# Nanobody substitutions against a DUF3024 domain-containing protein

The target was a DUF3024 domain-containing protein from Flexivirga.

Target sequence: MVWRRKIPETDVARLQRWCDSKVPPGARHEVRIEYHIRGAFVTLCESRPHWSGDGGWTHRKFFQLRYYEDERQWGLYYYKPYTDRWGRYARGGVHSGSMVQMLEEVDFNSGRIFSDRF

Starting nanobody, numbered sequentially rather than by an antibody scheme: QLQLVETGGGLVKPGGSLRLSCVVSGFNVRYLIMAWVRQAPGKELEWVSSIGGLFGSRDYEDSVKGRFTISTDNAKNTLYLQMSSLKPEDTAVYYCARARGYDGYDIGALDHWGQGTQVTVSS

Here is the predicted structure of the unmutated complex.
């Protein structure tokens, strides 16, 4: 067995539950929240059916969670589509926290951060 | 049966304000990208503004930025366009529409339309 650096499985379960809570089962044919894990990076996308109706889906990055293993904390990053770059989110001196704290920031402040990107 | 009904148009003097409403039935505006599109007399359809995504992302055509505000009331399943500092060149029929996917700025990707409401800006 070679190396294994993992984000906490309990945090992945929290993230899955949060994603599921955003879209009731009856609306999942219209929009979904999905995530992809690469090492300590968790990228969240909003997905919608392709406009052509061909069965494909278009994915847009929204935010990224980065796990700092030494601190056992998460940082939150927002996507800048025009530059294809990530910006660090911080509120009132809070630069990192638990998965729950980061998702609460998305819930309460997302209209400002994510809506202003358009 | 999907239905989009615009109201709130009218005659207003330059510098005035109007709020357009679009009451939606048959689907939830919360989960889709919605747009306002206008057509001035003798002109092509012009995209004005879109709102959508689960986090309420908004976008505006350059000539209306700072003057128009798009919003939704999910409890009433209603889309709004607050227009202020109106100019004669804003005179048009205003339509609300639903986008397929993410292309609310692309008129060809709008699959359901309301009947439109007339906005006239004149002295």
């Amino acid at each position: 067995m070679v190396w294994r650096r993992k984000i906490p499985e309990t945090d992945v379960a929290r993230l899955q539950r949060w994603c599921d809570s955003k879209v009731p089962p009856g609306a999942r044919h219209e929009v979904r929240i999905e995530y992809h894990i690469r090492g300590a990076f968790v990228t969240l996308c909003e997905s919608r059916p392709h406009w052509s109706g061909d069965g494909g889906w278009t994915h847009r990055k929204f935010f990224q969670l980065r796990y700092y293993e030494d601190e056992r904390q998460w940082g939150l990053y927002y996507y800048k589509p025009y530059t294809d770059r990530w910006g660090r989110y911080a509120r009132g001196g809070v630069h990192s926290g638990s998965m729950v704290q980061m998702l609460e920031e998305v819930d309460f402040n997302s209209g400002r951060i994510f809506s202003d990107r358009f | 049966q999907l239905q989009l009904v615009e109201t709130g148009g009218g005659l207003v003097k330059p510098g005035g304000s109007l709020r357009l409403s679009c009451v939606v039935s048959g689907f939830n505006v919360r989960y889709l990208i919605m747009a306002w599109v206008r057509q001035a007399p003798g002109k092509e359809l012009e995209w004005v503004s879109s709102i959508g995504g689960l986090f309420g992302s908004r976008d505006y055509e350059d000539s209306v930025k700072g003057r128009f505000t798009i919003s939704t009331d999910n409890a009433k399943n209603t889309l709004y366009l607050q227009m202020s500092s109106l100019k004669p060149e804003d005179t048009a029929v205003y339509y609300c529409a639903r986008a397929r996917g993410y292309d609310g700025y692309d008129i060809g990707a709008l699959d359901h339309w309301g009947q439109g409401t007339q906005v006239t800006v004149s002295s």

All structures and effects described here were computed, not measured in an experiment.

## Step 1: L32Y and S57K

L32Y put an aromatic ring in the binder's CDR1 loop, and S57K added a positive charge to CDR2. The starting design could not be placed reliably on the target, so its contacts were unknown. The pair was expected to reduce affinity, and no dependable pose emerged to explain why.

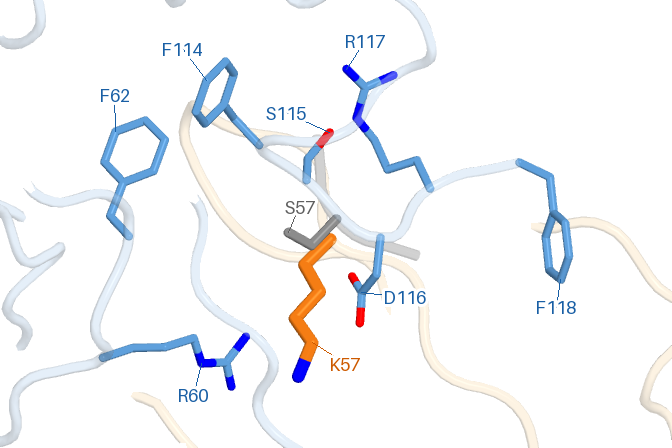
S57K, with the old side chain gray, the new one orange and target residues, including R60, F62, R117 and F118, blue. Throughout, dashed lines are the polar contacts of just the one model drawn; a bond that most other predictions lack is treated as absent in the text.

## Step 2: G56Q and Y102K

G56Q gave a CDR2 glycine a polar side chain, while Y102K exchanged a CDR3 ring for a flexible cation. Together they were expected to reduce affinity. The binder's placement remained uncertain.

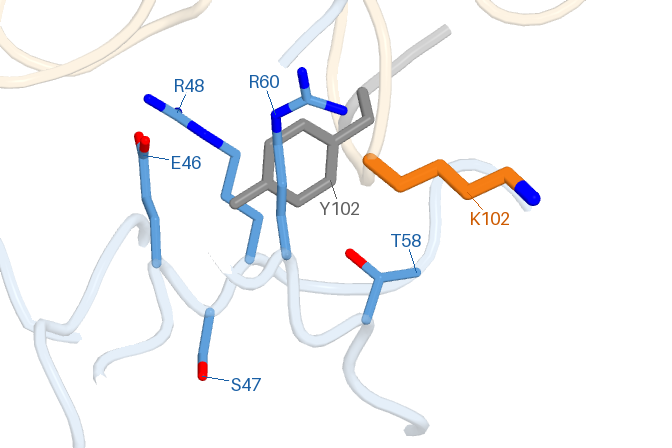
Y102K with target E46, S47, R48, T58 and R60.

## Step 3: I33V

I33V shortened a hydrophobic CDR1 side chain by one carbon. This was expected to reduce affinity. Lost packing was a possible cause, though there was no trustworthy pose to show it.

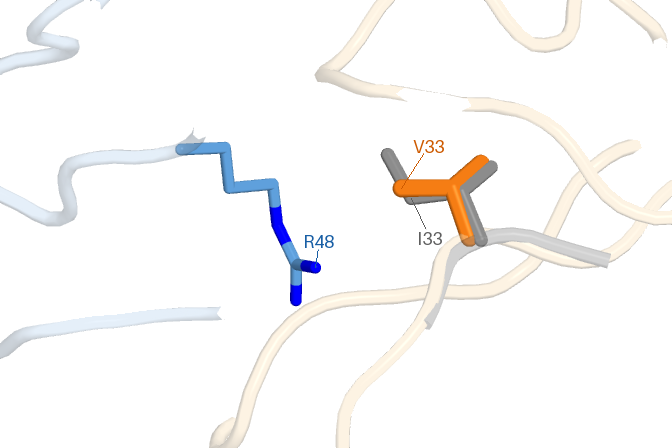
Binder I33V beside target R48.

## Step 4: G56N and Y102W

G56N added an amide to CDR2, and Y102W enlarged the CDR3 ring. Predicted affinity stayed about the same, so neither was kept.

This variant did have a credible pose. Binder N56 hydrogen-bonded through its backbone to target R112. Binder W102 lay against target E46, R48, T58 and R60 and hydrogen-bonded to the E46 backbone, suggesting that this patch could accommodate a large ring.

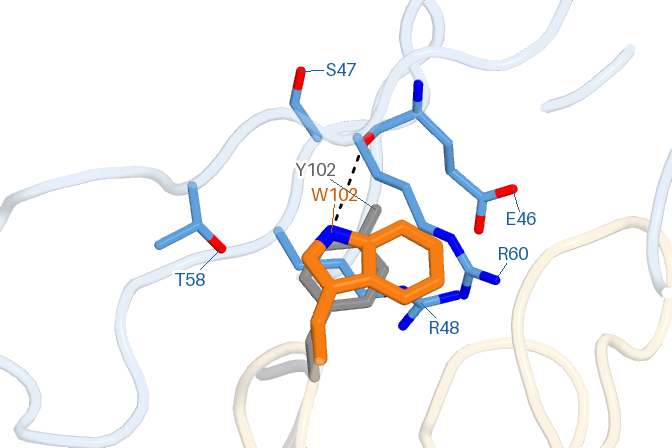
Y102W among target E46, R48, T58 and R60.

## Step 5: I33Y

I33Y replaced the branched CDR1 side chain with a phenol ring. Little change in affinity was expected, and the start remained the running best. Binder Y33 rested against target R48, so there appeared to be room for extra bulk but no reward for it.

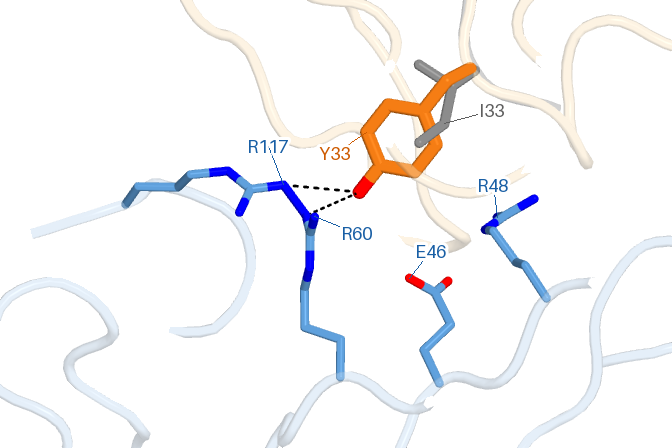
Binder I33Y with target E46, R48, R60 and R117.

## Step 6: D59Y, G101S and D103Y

Tyrosines replaced two aspartates, D59 in CDR2 and D103 in CDR3, while G101S added a small side chain to CDR3. The combination was expected to reduce affinity. Losing negative charge may have mattered, but no reliable contacts were available to support that idea.

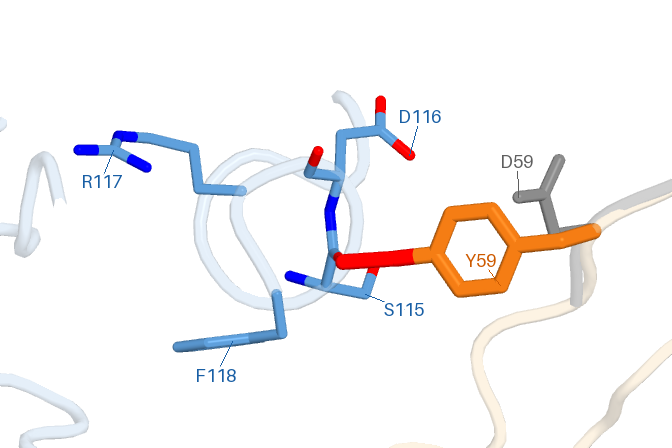
D59Y near target S115, D116, R117 and F118, with the old binder laid onto the new pose.

## Step 7: Y31M

Y31M traded a CDR1 ring for a flexible thioether. A reduction in affinity was expected. The pose was unresolved, but this single substitution hinted that the position preferred an aromatic side chain.

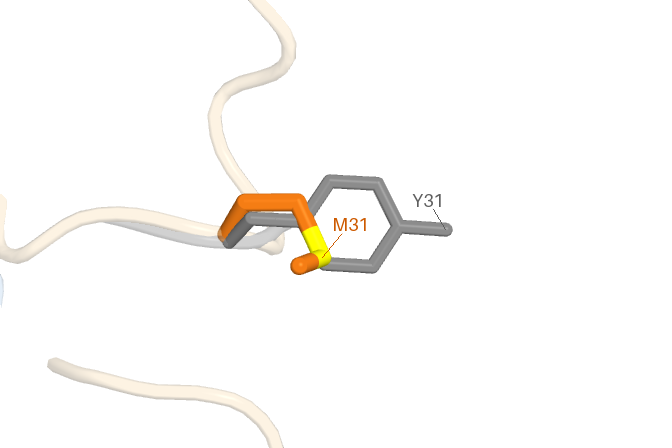
Y31M, with the old binder laid onto the new pose and no target residue near enough to draw.

## Step 8: Y31T, L32N and S57G

Y31T and L32N placed small polar residues in CDR1, and S57G removed a CDR2 side chain. These were expected to reduce affinity. With no settled pose, the cause could not be traced.

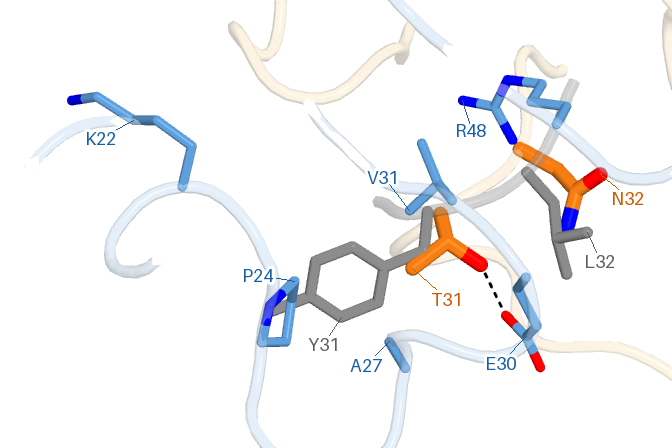
Y31T and L32N with target P24, A27, E30 and V31.

## Step 9: L54A

L54A cut a CDR2 leucine back to a methyl group. The truncation was expected to reduce affinity, plausibly by removing useful hydrophobic surface, although the binding geometry stayed uncertain.

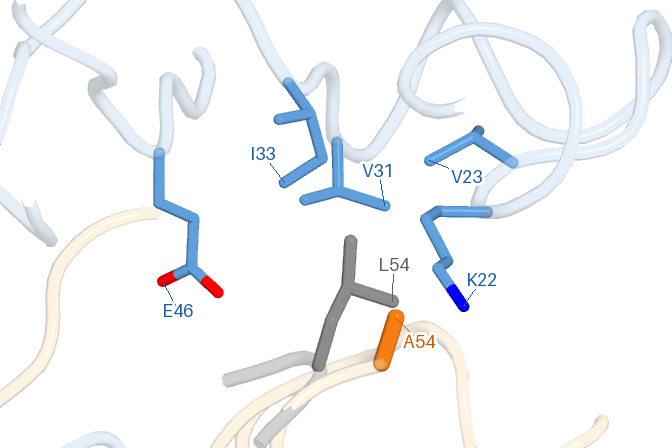
L54A with target K22, V23, V31, I33 and E46.

## Step 10: Y31W and D59Y

Y31W enlarged the CDR1 ring, and D59Y replaced the CDR2 acid with an aromatic residue. Expected affinity fell. No convincing pose showed which substitution was responsible.

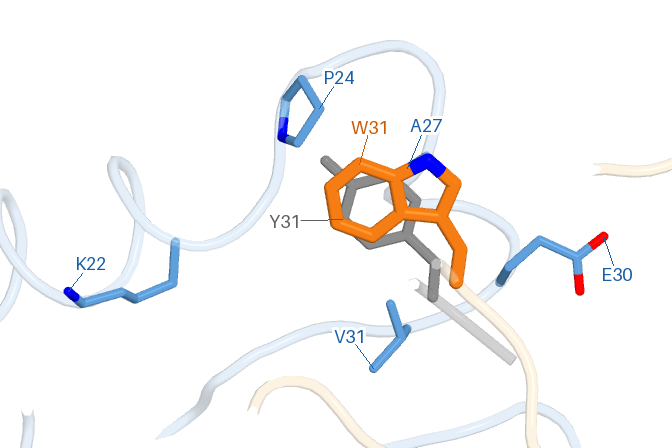
Y31W with target K22, P24, A27, E30 and V31.

## Step 11: L32E and D59Y

L32E introduced an acid into CDR1 while D59Y removed one from CDR2. This pairing was also expected to reduce affinity, again without interpretable contacts. The start was still the running best.

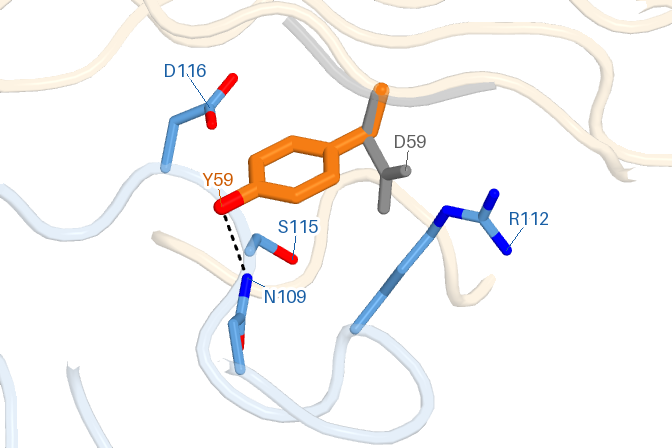
D59Y near target N109, R112, S115 and D116, with the old binder laid onto the new pose.

## Step 12: G52N and R58T

In CDR2, G52N added a short amide and R58T replaced a long cation with a small neutral residue. Neither old residue had known contacts. The pair was expected to enhance affinity greatly and became the running best.

Binder N52 hydrogen-bonded to target E46 and R48 and lay against target F118, which binder T58 only grazed. An amide can both donate and accept hydrogen bonds, which probably suited the neighboring acid and base. Removing the arginine may also have eased repulsion from this arginine-rich surface, and the two effects were not separated.

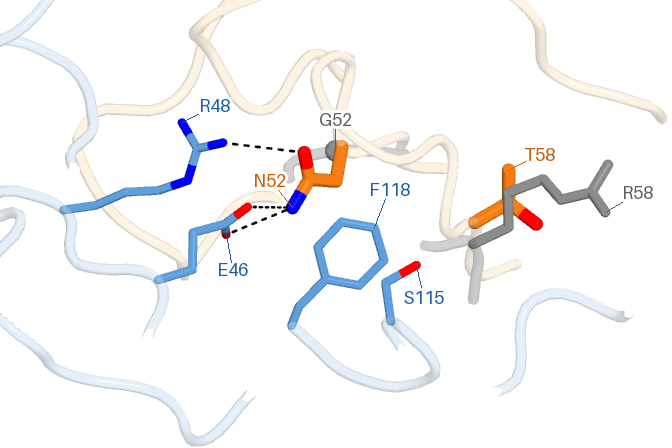
G52N and R58T with target E46, R48, S115 and F118.

## Step 13: Y102F

Y102F removed a hydroxyl from CDR3. The tyrosine had hydrogen-bonded to the side chain and backbone of target E46 and touched target R48, T58, R60 and F118. The substitution was expected to enhance affinity and was carried forward.

Binder F102 gave up those hydrogen bonds and the F118 contact, kept the other packing and added target S47. Elsewhere, binder R100 reached target G53, and binder D103 formed a salt bridge with target R60. The fit of the ring seemed to matter more than its hydrogen bonds, which may not have repaid the cost of taking a hydroxyl out of water.

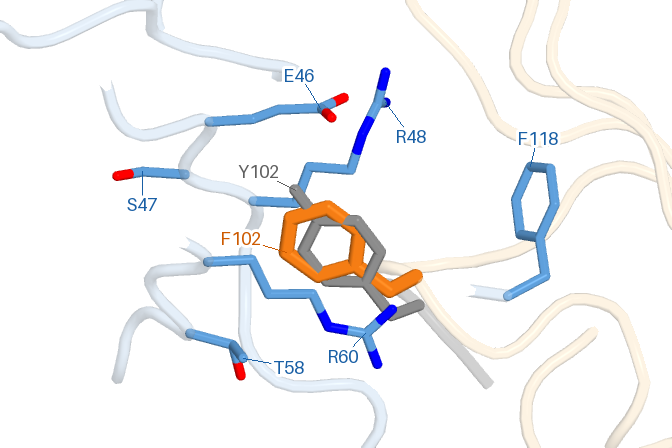
Y102F with target E46, S47, R48, T58, R60 and F118.

## Step 14: L54I, G101E and D103Y

L54I reshaped a CDR2 leucine that nestled against target K22, V31 and I33. In CDR3, G101E replaced a glycine that brushed target R48 and P49, and D103Y removed the acid paired with target R60. The set was expected to reduce affinity sharply and was dropped.

The binder no longer had a reliable pose. Altered branching, crowding by the glutamate or the missing salt bridge could each have contributed.

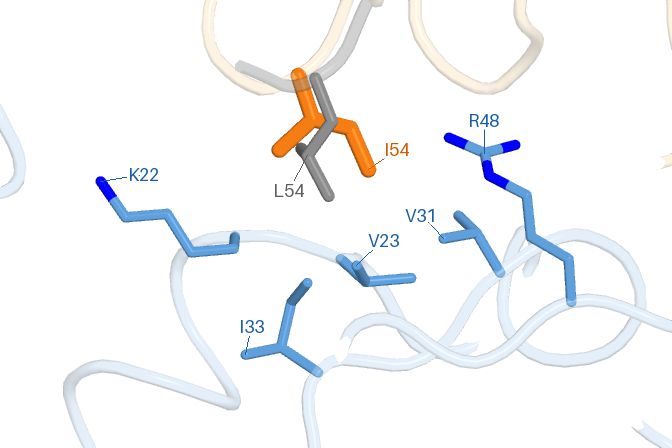
L54I with target K22, V23, V31, I33 and R48.

## Step 15: Y31H, L32W and D106N

Y31H and L32W changed adjacent CDR1 residues, and D106N neutralized a CDR3 acid with no lasting target contact. Binder Y31 had touched target P24, A27 and V31 and made a backbone hydrogen bond to target R48, while binder L32 leaned on target E30. An enhancement of affinity was expected, and all three joined the running best.

Binder H31 and W32 both hydrogen-bonded to target E30. H31 kept the backbone bond and lay against target A27, E30 and V31, while W32 extended to target P49. Binder N106 still made no steady contact. Binder R30 and G101 gained hydrogen bonds to the backbones of target K22 and P49, respectively, and binder D59 gained packing against target R117, but binder D103 lost its salt bridge. Rings bearing NH donors plausibly suited the target's E30, though no substitution was tested alone.

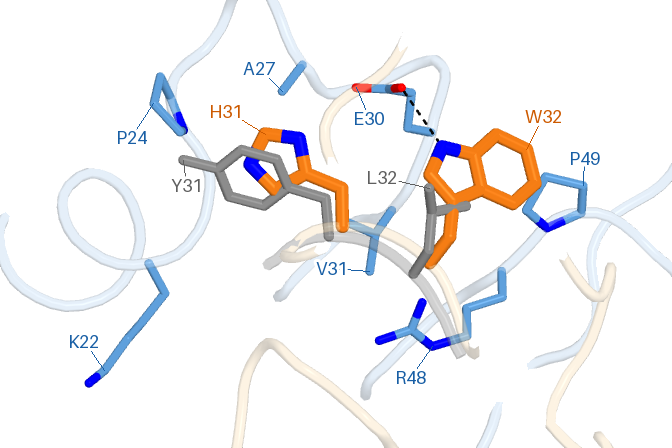
Y31H and L32W with target A27, E30, V31, R48 and P49.

## Step 16: W32A, D59Y and F102H

W32A removed the indole that met target E30 and P49. D59Y replaced an acid that formed a salt bridge with target R117 and touched F118. F102H put a more polar ring where phenylalanine met target E46, S47, R48, T58 and R60. A large reduction in affinity was expected, so the running best stood.

No dependable pose remained, probably because several parts of the interface were disturbed at once.

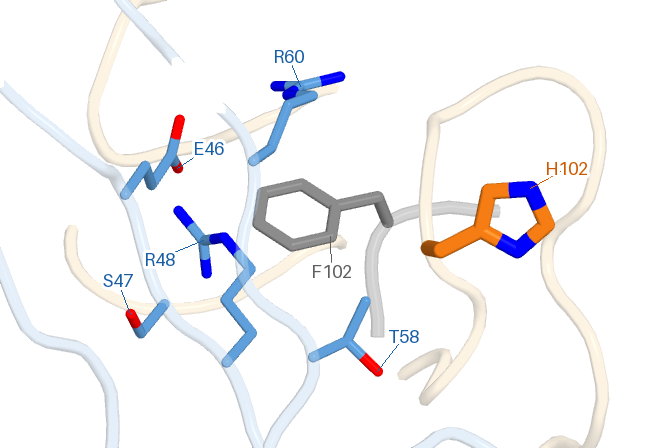
F102H with target E46, S47, R48, T58 and R60, with the variant laid onto the earlier design's pose.

## Step 17: H31Y

H31Y restored tyrosine where the CDR1 histidine touched target A27 and V31 and hydrogen-bonded to E30. Affinity was expected to be essentially unchanged, and histidine was retained.

Binder Y31 lost the bond to target E30 but regained target P24. Binder R30 lost its bond to target K22, binder W32 left target P49, and binder S57 shifted its packing from target F118 to S115. Either ring apparently served, so the gain in step 15 more likely came from L32W or D106N, with the contacts pointing to the tryptophan.

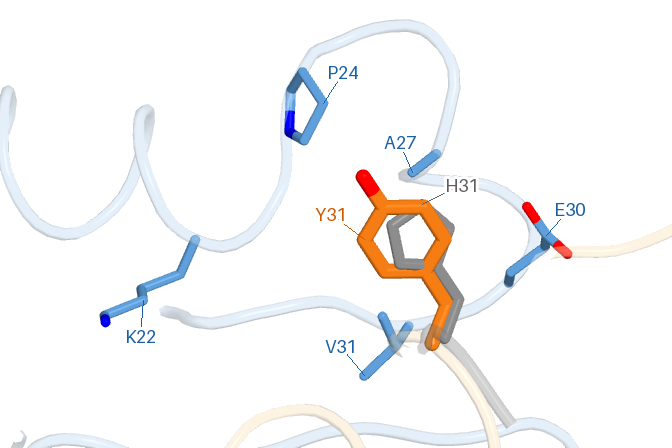
H31Y with target K22, P24, A27, E30 and V31.

## The overall best design

The design from step 15 ranked highest, carrying Y31H, L32W, G52N, R58T, Y102F and D106N. Together these were expected to enhance affinity greatly over the start, with moderate confidence in the modelled interface.

Final sequence: QLQLVETGGGLVKPGGSLRLSCVVSGFNVRHWIMAWVRQAPGKELEWVSSINGLFGSTDYEDSVKGRFTISTDNAKNTLYLQMSSLKPEDTAVYYCARARGFDGYNIGALDHWGQGTQVTVSS

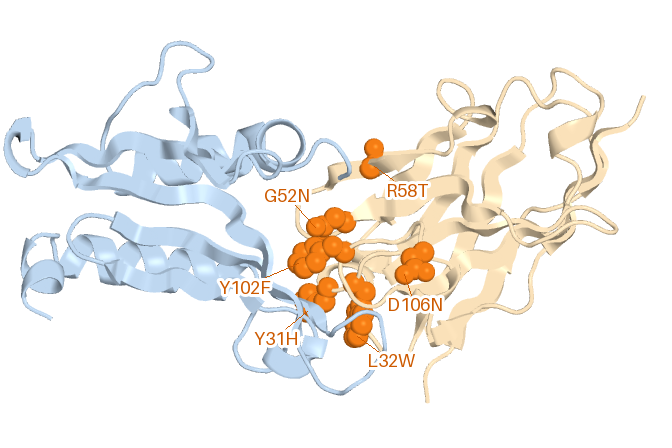
The final complex, with the target pale blue, the binder pale orange and side chains that differ from the start as orange spheres.

## What this target wants from a binder

In CDR2, the predictions favored a short amide at binder position 52 to bridge target E46 and R48, together with a small neutral residue at 58. Binder L54 and F55 supplied hydrophobic packing around target I33, and binder D59 paired with target R117.

In CDR1, they favored histidine or tyrosine at 31 and, probably, tryptophan at 32, facing target E30. In CDR3, phenylalanine at 102 best suited the patch around target R48, T58 and R60, beside a glycine at 101 whose backbone bonded to target P49.

The predictions argued against shortening binder I33 or L54 and against methionine at 31. Tyrosine at 59, side chains at 101, and lysine or histidine at 102 appeared only in variants with lower predicted affinity, but always alongside other substitutions, so those warnings were less certain.